Interviewer: The target is the ATP-dependent Clp protease adapter protein ClpS, from Mycobacteriales.

Target sequence: MSSPSAPLATPDVELDVHTLSSENLPWLCIVWDDPVNLMSYVTYVFQTVLGFSKKRATELMMQVHTEGKAVVSSGEKDKVEGDVKKLHTAGLWATMQQAG

Starting antibody Fv, numbered sequentially along each chain: VH: EVQLVESGPGLVKPSETLSLTCTVSRFSVSDYAWTWIRQPPGKGLEWIGGIFSKGSTFYSSWAKSRVTISVDTSKNQFSLKLSSVTAADTAVYYCARLLRRRGSANYRFDLWGQGTLVTVSS VL: DIQMTQSPSSLSASVGDRVTITCQSIKSSSFNFGGWYQQKPGKAPKLLIYETDKLQSGVPSRFSGSGSGTDFTLTISSLQPEDFATYYCAGLDLFTRRWTFGQGTKVEIK

Here is the predicted structure of the unmutated complex.
Amino acid sequence: MSSPSAPLATPDVELDVHTLSSENLPWLCIVWDDPVNLMSYVTYVFQTVLGFSKKRATELMMQVHTEGKAVVSSGEKDKVEGDVKKLHTAGLWATMQQAG
Amino acid sequence: EVQLVESGPGLVKPSETLSLTCTVSRFSVSDYAWTWIRQPPGKGLEWIGGIFSKGSTFYSSWAKSRVTISVDTSKNQFSLKLSSVTAADTAVYYCARLLRRRGSANYRFDLWGQGTLVTVSS
Amino acid sequence: DIQMTQSPSSLSASVGDRVTITCQSIKSSSFNFGGWYQQKPGKAPKLLIYETDKLQSGVPSRFSGSGSGTDFTLTISSLQPEDFATYYCAGLDLFTRRWTFGQGTKVEIK
């Protein structure tokens, strides 16, 4: 014996492509090299503050060291803003910008 | 003792490129971040941009399209190039050190050059 | 981009007066106050106060800084003749790494 199921009206959702393209781009958290931070400290902060494995934290730290910067977080503005503030508290030089 | 010295032409023609160099003494240019600040005659201080030792640069919003800041570690110098100049770019140009303490994200401009006047005139 | 507004734009005061200069920004949560600078005519600026209230080495103790959030103050407790100068605050947008100076406050001795 099966329960009758009434079909729910599925909303006809047509998204305006023009309004989605720029407003939905992720934000990026960028960590920059500076002359006072030790490489091991940067690796430690990436693990403890951003939750990376030691391997991934080391890769990102090496990118900061050799290339001067690395993207270490991305997502919605509020998430990335929080990540940037945590990195500032740890004494790292971090900025944010929207992708694109 | 003078530790930062700006040098370059004092007169630049409109539409040309302003080019300045800051020579650093008693410190390695690789150990600090560095910045350029300008002051039009009779007006306030205007931050132009800065550079870290590995070449990462930051610019004010107005400077982004016209300014290049670079470091020459072999000469212990950093430089400013400002393209497409107009009379509005007439100013005293200062180089300065960006300093911070370990464990702080706060920077300050603790060491300044004496400044050099650049006039943009035909 | 951060705007830094100083008040007043200029003032005249007598030797011995207490002088107060204020600086306001439009951002607080992504902003570090970059300190106070003194500039005498024909000279480079000189750092006075950093990290809101820390006195730079060699600066007389009559200078002090205070503030939080968007509102910061430089105080000269007893104005001296050598304090004739223009004073600038500086601010840093931590999210963009862009510094901005206030427009300046000219202090004239009566």
């Amino acid at each position: 014996m099966s329960s009758p199921s009434a079909p729910l009206a599925t909303p006809d959702v047509e998204l305006d492509v023009h309004t989605l393209s720029s407003e939905n781009l992720p934000w990026l958290c960028i960590v920059w090299d500076d002359p006072v931070n030790l490489m091991s400290y940067v690796t430690y902060v990436f693990q403890t503050v951003l939750g990376f494995s030691k391997k991934r934290a080391t890769e990102l730290m090496m990118q900061v060291h050799t290339e001067g910067k690395a993207v270490v977080s991305s997502g919605e503005k509020d998430k990335v803003e929080g990540d940037v503030k945590k990195l500032h508290t740890a004494g790292l030089w971090a900025t944010m910008q929207q992708a694109g | 003792e003078v530790q930062l010295v700006e040098s370059g032409p004092g007169l630049v023609k409109p539409s040309e490129t302003l080019s300045l160099t800051c020579t650093v003494s008693r410190f390695s240019v690789s150990d600090y971040a560095w910045t350029w600040i300008r002051q039009p005659p009779g007006k306030g201080l205007e931050w132009i941009g800065g550079i870290f030792s590995k070449g990462s640069t930051f610019y004010s919003s107005w400077a982004k399209s016209r300014v290049t800041i670079s470091v020459d570690t072999s000469k212990n110098q950093f430089s400013l190039k400002l393209s497409s100049v107009t009379a509005a770019d007439t100013a005293v140009y200062y180089c300065a050190r960006l300093l911070r303490r370990r464990g702080s994200a706060n920077y300050r401009f603790d060491l300044w050059g004496q400044g050099t006047l650049v006039t943009v005139s035909s | 981009d951060i705007q830094m507004t100083q008040s007043p734009s200029s003032l005249s005061a007598s030797v011995g007066d207490r002088v107060t200069i204020t600086c306001q920004s439009i951002k607080s949560s992504s902003f570090n106050f970059g300190g106070w600078y003194q500039q005498k005519p024909g000279k480079a600026p000189k750092l006075l106060i950093y990290e809101t209230d820390k006195l730079q080495s060699g600066v007389p103790s009559r200078f002090s800084g205070s503030g939080s959030g968007t509102d910061f103050t430089l105080t000269i407790s007893s104005l001296q003749p050598e304090d004739f100068a223009t004073y600038y605050c500086a601010g840093l947008d931590l999210f963009t790494r862009r510094w901005t100076f206030g427009q300046g406050t000219k202090v004239e001795i009566k």

Designer: All structures and binding outcomes here are computed, not measured.

Interviewer: What happens with heavy K54->H and heavy S56->F?

Designer: The pair underperforms the starting design in silico. Heavy K54 originally forms a salt bridge with target D33 and rests against target H65, while heavy S56 meets target W32 and hydrogen-bonds to the backbone of target G68. The variant cannot be placed reliably, so losing these polar contacts is only a possible cause. The starting design remains the template.

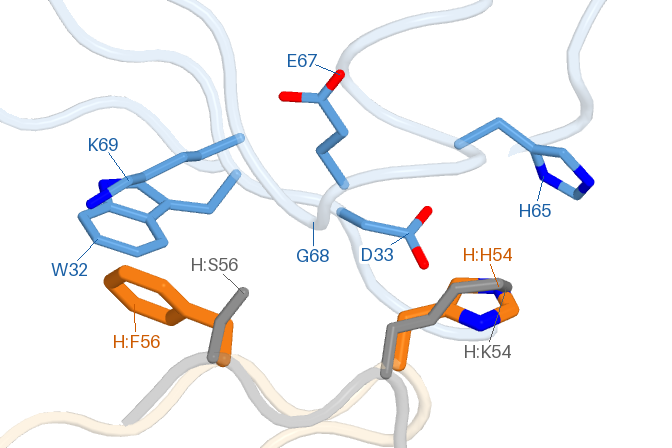
Heavy K54->H and S56->F overlaid on the earlier pose near target W32, D33, H65 and G68, with old side chains gray, new ones orange and target residues blue. In every panel, a dashed line is a polar contact in that particular model; the discussion ignores those that don't recur across predictions.

Interviewer: And heavy F58->Y?

Designer: It underperforms the template in silico and is dropped. Heavy F58 lies against target W32 and W93. An added hydroxyl may suit that aromatic patch poorly, though the variant's pose is too uncertain to tell.

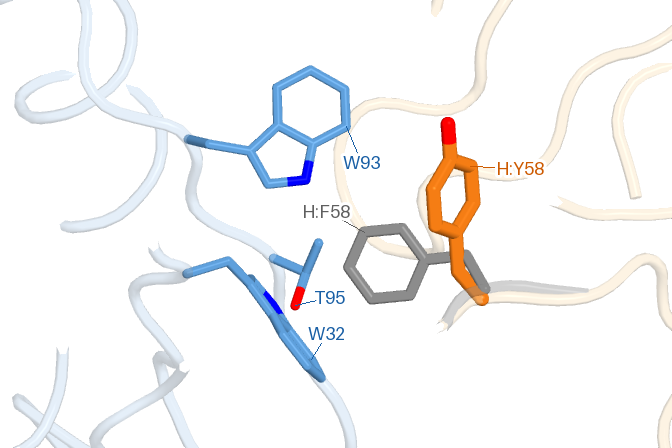
Heavy F58->Y overlaid on the earlier pose, beside target W32, W93 and T95.

Interviewer: How about heavy R102->K with light S29->T?

Designer: In silico, this round underperforms, so the template stands. Heavy R102 hydrogen-bonds to the backbone of target V36, and light S29 only grazes target E81 and K85. Lysine might not reproduce arginine's bond, but no dependable pose emerges and neither replacement is isolated.

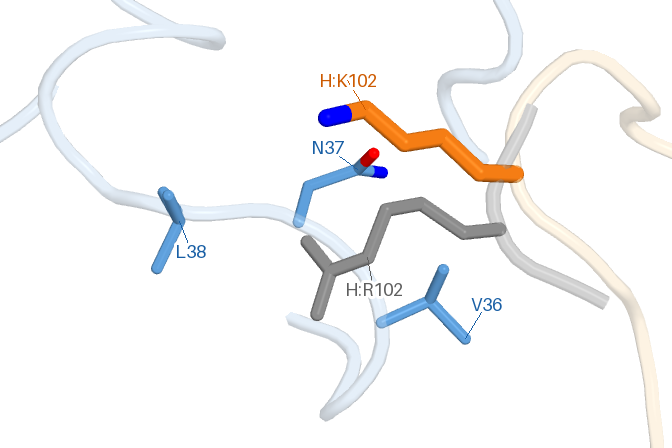
Heavy R102->K near target V36, N37 and L38.

Interviewer: What do heavy D31->M and heavy K54->T do?

Designer: Together they underperform in silico, and neither is kept. Heavy D31, in CDR-H1, just brushes target P35. Threonine lacks the charge that pairs heavy K54 with target D33, which may matter, but the new contacts are unresolved.

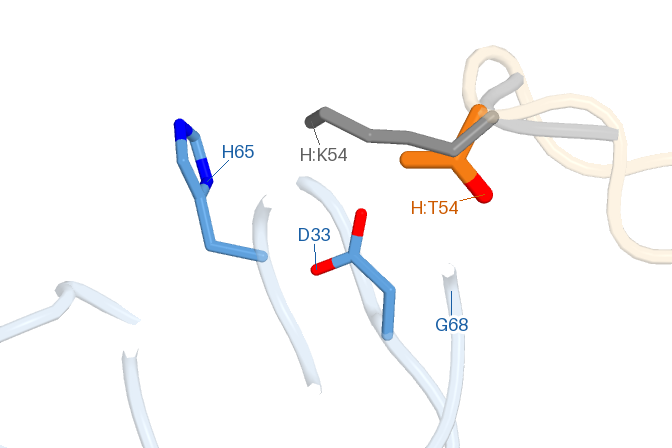
Heavy K54->T near target D33, H65 and G68.

Interviewer: What about light R97->L?

Designer: It outperforms the template in silico and is carried forward. In CDR-L3, arginine lies against target W32, W93 and T95, and leucine keeps the latter two. Heavy L98 also comes against target W93 as light L92 leaves it. A compact nonpolar side chain plausibly suits this tryptophan-rich surface better than a long charged one.

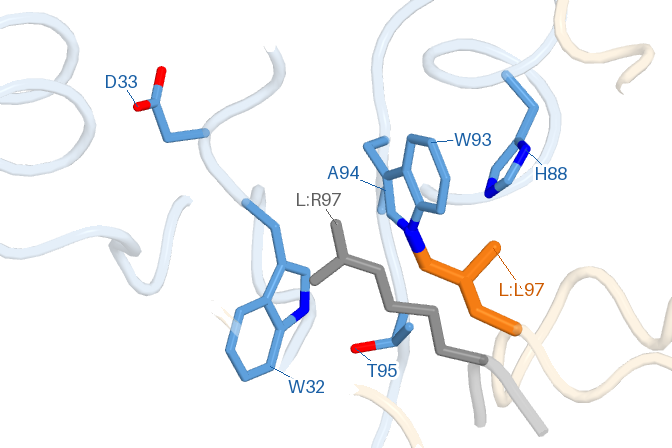
Light R97->L beside target W32, W93 and T95.

Interviewer: How does heavy K54->Y fare?

Designer: This replacement underperforms in silico, so lysine stays. Tyrosine still touches target D33, but gives up the salt bridge there and a hydrogen bond to target H65. Together with the histidine and threonine variants, that suggests a positive charge is useful at this CDR-H2 position.

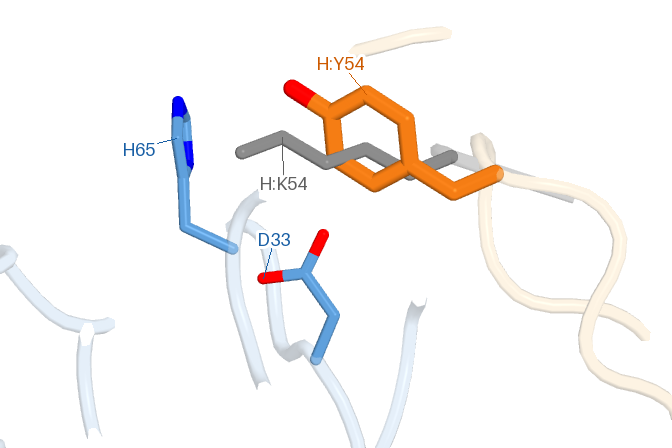
Heavy K54->Y beside target D33 and H65.

Interviewer: And heavy R100->V?

Designer: It underperforms in silico by a wide margin and is discarded. From CDR-H3, heavy R100 forms a salt bridge with target D34, hydrogen-bonds to the backbone of target G91 and leans on target W93. The variant has no trustworthy pose, but a short, nonpolar valine could supply neither polar interaction.

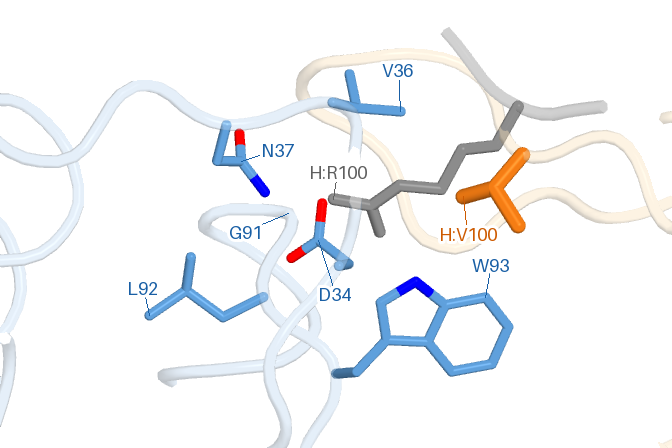
Heavy R100->V near target D34, G91 and W93.

Interviewer: What comes of light N32->L with light R98->K?

Designer: The combination outperforms in silico and becomes the template. Neither position touches the target consistently, before or after, so the contacts do not explain the gain.

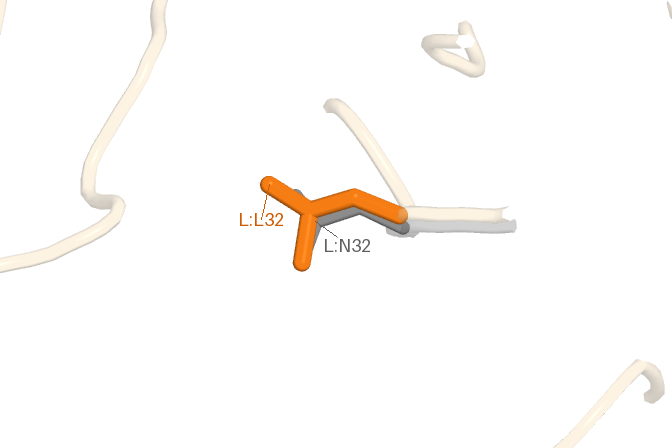
Light N32->L, with no target residue close enough to be drawn.

Interviewer: What does light F95->L do?

Designer: In silico it underperforms severely, and phenylalanine is retained. Light F95 nestles among target E81, V84, K85 and M96, with a backbone-to-backbone hydrogen bond to M96. Leucine preserves all of this except the contact with target K85. I infer that the broad aromatic ring fills this site in a way the smaller side chain cannot.

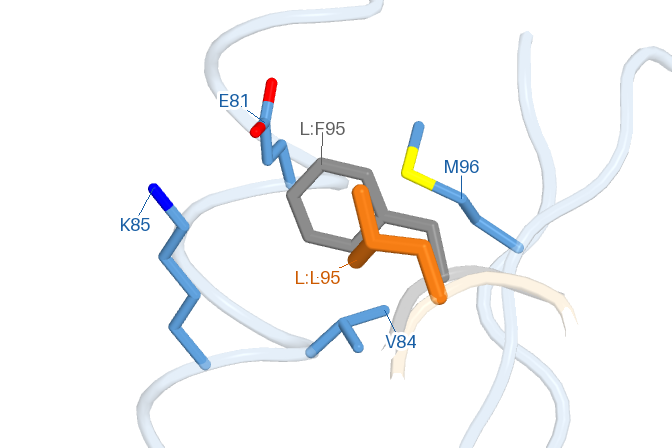
Light F95->L among target E81, V84, K85 and M96.

Interviewer: How about heavy Y32->T and heavy G55->S?

Designer: They outperform the template in silico, and both are adopted. Heavy position 32 skims target P35 either way, while the new serine lightly touches target W32 and G68, where glycine has no stable contact. Meanwhile heavy F52, K54 and R100 lose packing against target W32, D33 and G91, respectively. These shifts offer no clear explanation, and neither replacement can take the credit alone.

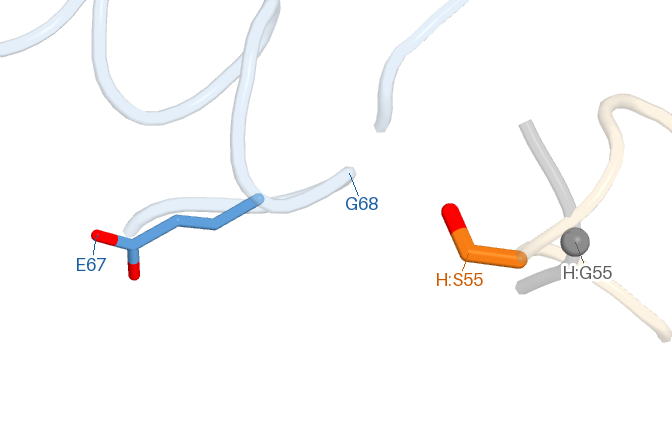
Heavy G55->S near target E67 and G68.

Interviewer: And heavy R100->L together with light L94->N?

Designer: That pair underperforms in silico, leaving the template unchanged. Heavy L100 loses arginine's bonds to target D34 and G91 and hardly reaches target W93. Light N94 only grazes target H88 and A94, whereas leucine sits against H88. Heavy A33 also loses its packing with target W93, and heavy Y107 its hydrogen bond to target H88. Either replacement could be responsible.

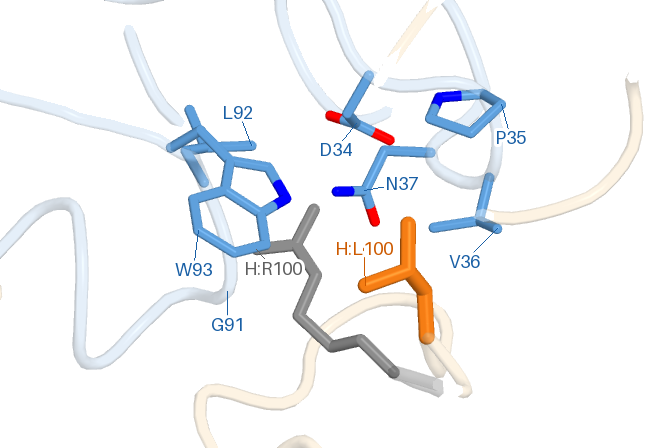
Heavy R100->L near target D34, G91 and W93.

Interviewer: What happens with heavy S55->R?

Designer: It roughly matches the template in silico, so serine stays. In place of serine's faint contacts, arginine hydrogen-bonds to the backbone of target T66 and lies along target E67, while heavy A33 loses contact with target W93. The gains may be offset by that loss, or by the cost of ordering a flexible side chain.

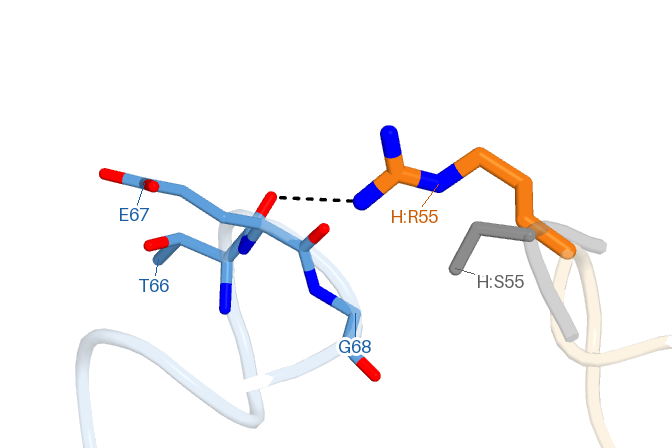
Heavy S55->R beside target T66, E67 and G68.

Interviewer: What about heavy Y107->G?

Designer: Glycine greatly underperforms in silico and is not kept. The tyrosine hydrogen-bonds to target H88 and presses against both it and target W93. Glycine makes no lasting contact, and the backbone hydrogen bond from heavy G103 to target N37 disappears too. Removing the ring may both leave a gap and loosen CDR-H3.

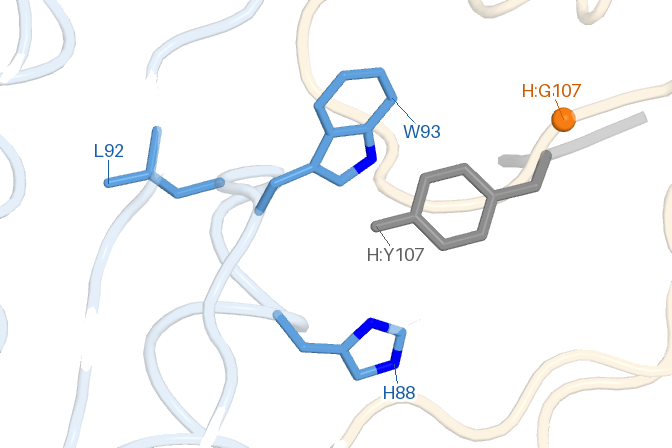
Heavy Y107->G near target H88, L92 and W93.

Interviewer: How does light L94->I fare?

Designer: In silico it outperforms the template and takes its place. Isoleucine keeps leucine's contact with target H88 and adds target K85. Light W99 now meets target W93, although heavy A33 and Y107 stop doing so, and heavy Y107 loses its hydrogen bond to target H88. Branching nearer the backbone may fit this helical surface better.

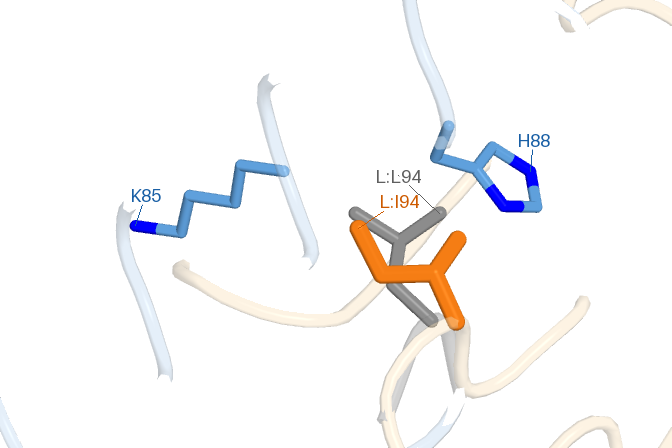
Light L94->I beside target K85 and H88.

Interviewer: And heavy R100->K?

Designer: The two come out about level in silico, and the template keeps arginine. Lysine retains the hydrogen bond to the backbone of target G91 and the contact with target W93, without the salt bridge to target D34. Given the valine and leucine variants, a long, positive hydrogen-bond donor seems more important than that particular bridge.

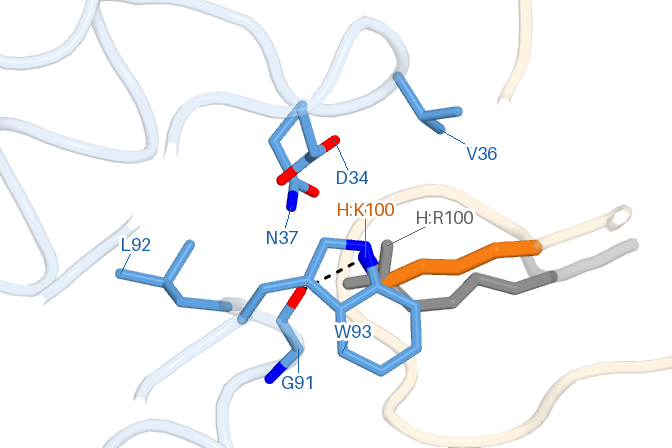
Heavy R100->K near target D34, G91 and W93.

Interviewer: Which design is best overall?

Designer: The one carrying heavy Y32->T and G55->S with light N32->L, L94->I, R97->L and R98->K. It far outperforms the starting design in silico, and its interface is predicted with confidence.

Its sequence is: VH: EVQLVESGPGLVKPSETLSLTCTVSRFSVSDTAWTWIRQPPGKGLEWIGGIFSKSSTFYSSWAKSRVTISVDTSKNQFSLKLSSVTAADTAVYYCARLLRRRGSANYRFDLWGQGTLVTVSS VL: DIQMTQSPSSLSASVGDRVTITCQSIKSSSFLFGGWYQQKPGKAPKLLIYETDKLQSGVPSRFSGSGSGTDFTLTISSLQPEDFATYYCAGLDIFTLKWTFGQGTKVEIK

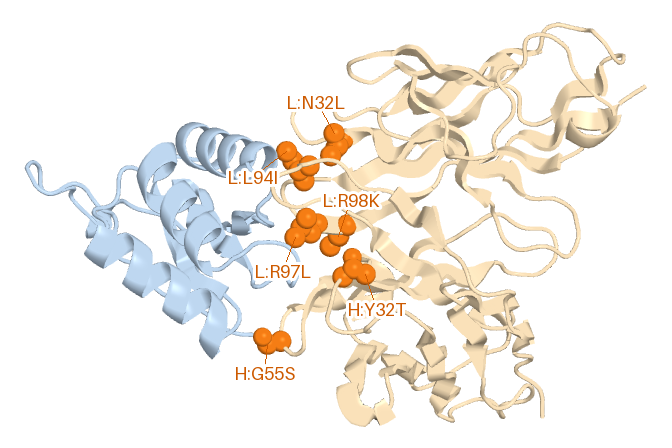
The whole final complex, with the target pale blue, the binder pale orange and side chains that differ from the start as orange spheres.

Interviewer: What does this target want from a binder?

Designer: The predictions favor nonpolar cover over target W32 and W93, supplied by heavy F52 and F58 and light L97 and W99. Along the neighboring helix, they favor an aromatic ring at light 95 and isoleucine at light 94, both reaching target K85.

The target's loops call for polar partners. Heavy 100 does best as arginine or lysine, bonding to the backbone of target G91. Heavy R102 and G103 bond to target V36 and N37, and heavy S53 and S56 to target D33, though no round isolates their contributions. Lysine at heavy 54 and tyrosine at heavy 107 are also preferred over the alternatives tried, although neither is among the final design's main contacts.

Above all, the predictions argue against valine at heavy 100, glycine at heavy 107 and shrinking light 95 to leucine. They also disfavor tyrosine at heavy 58 and arginine at light 97.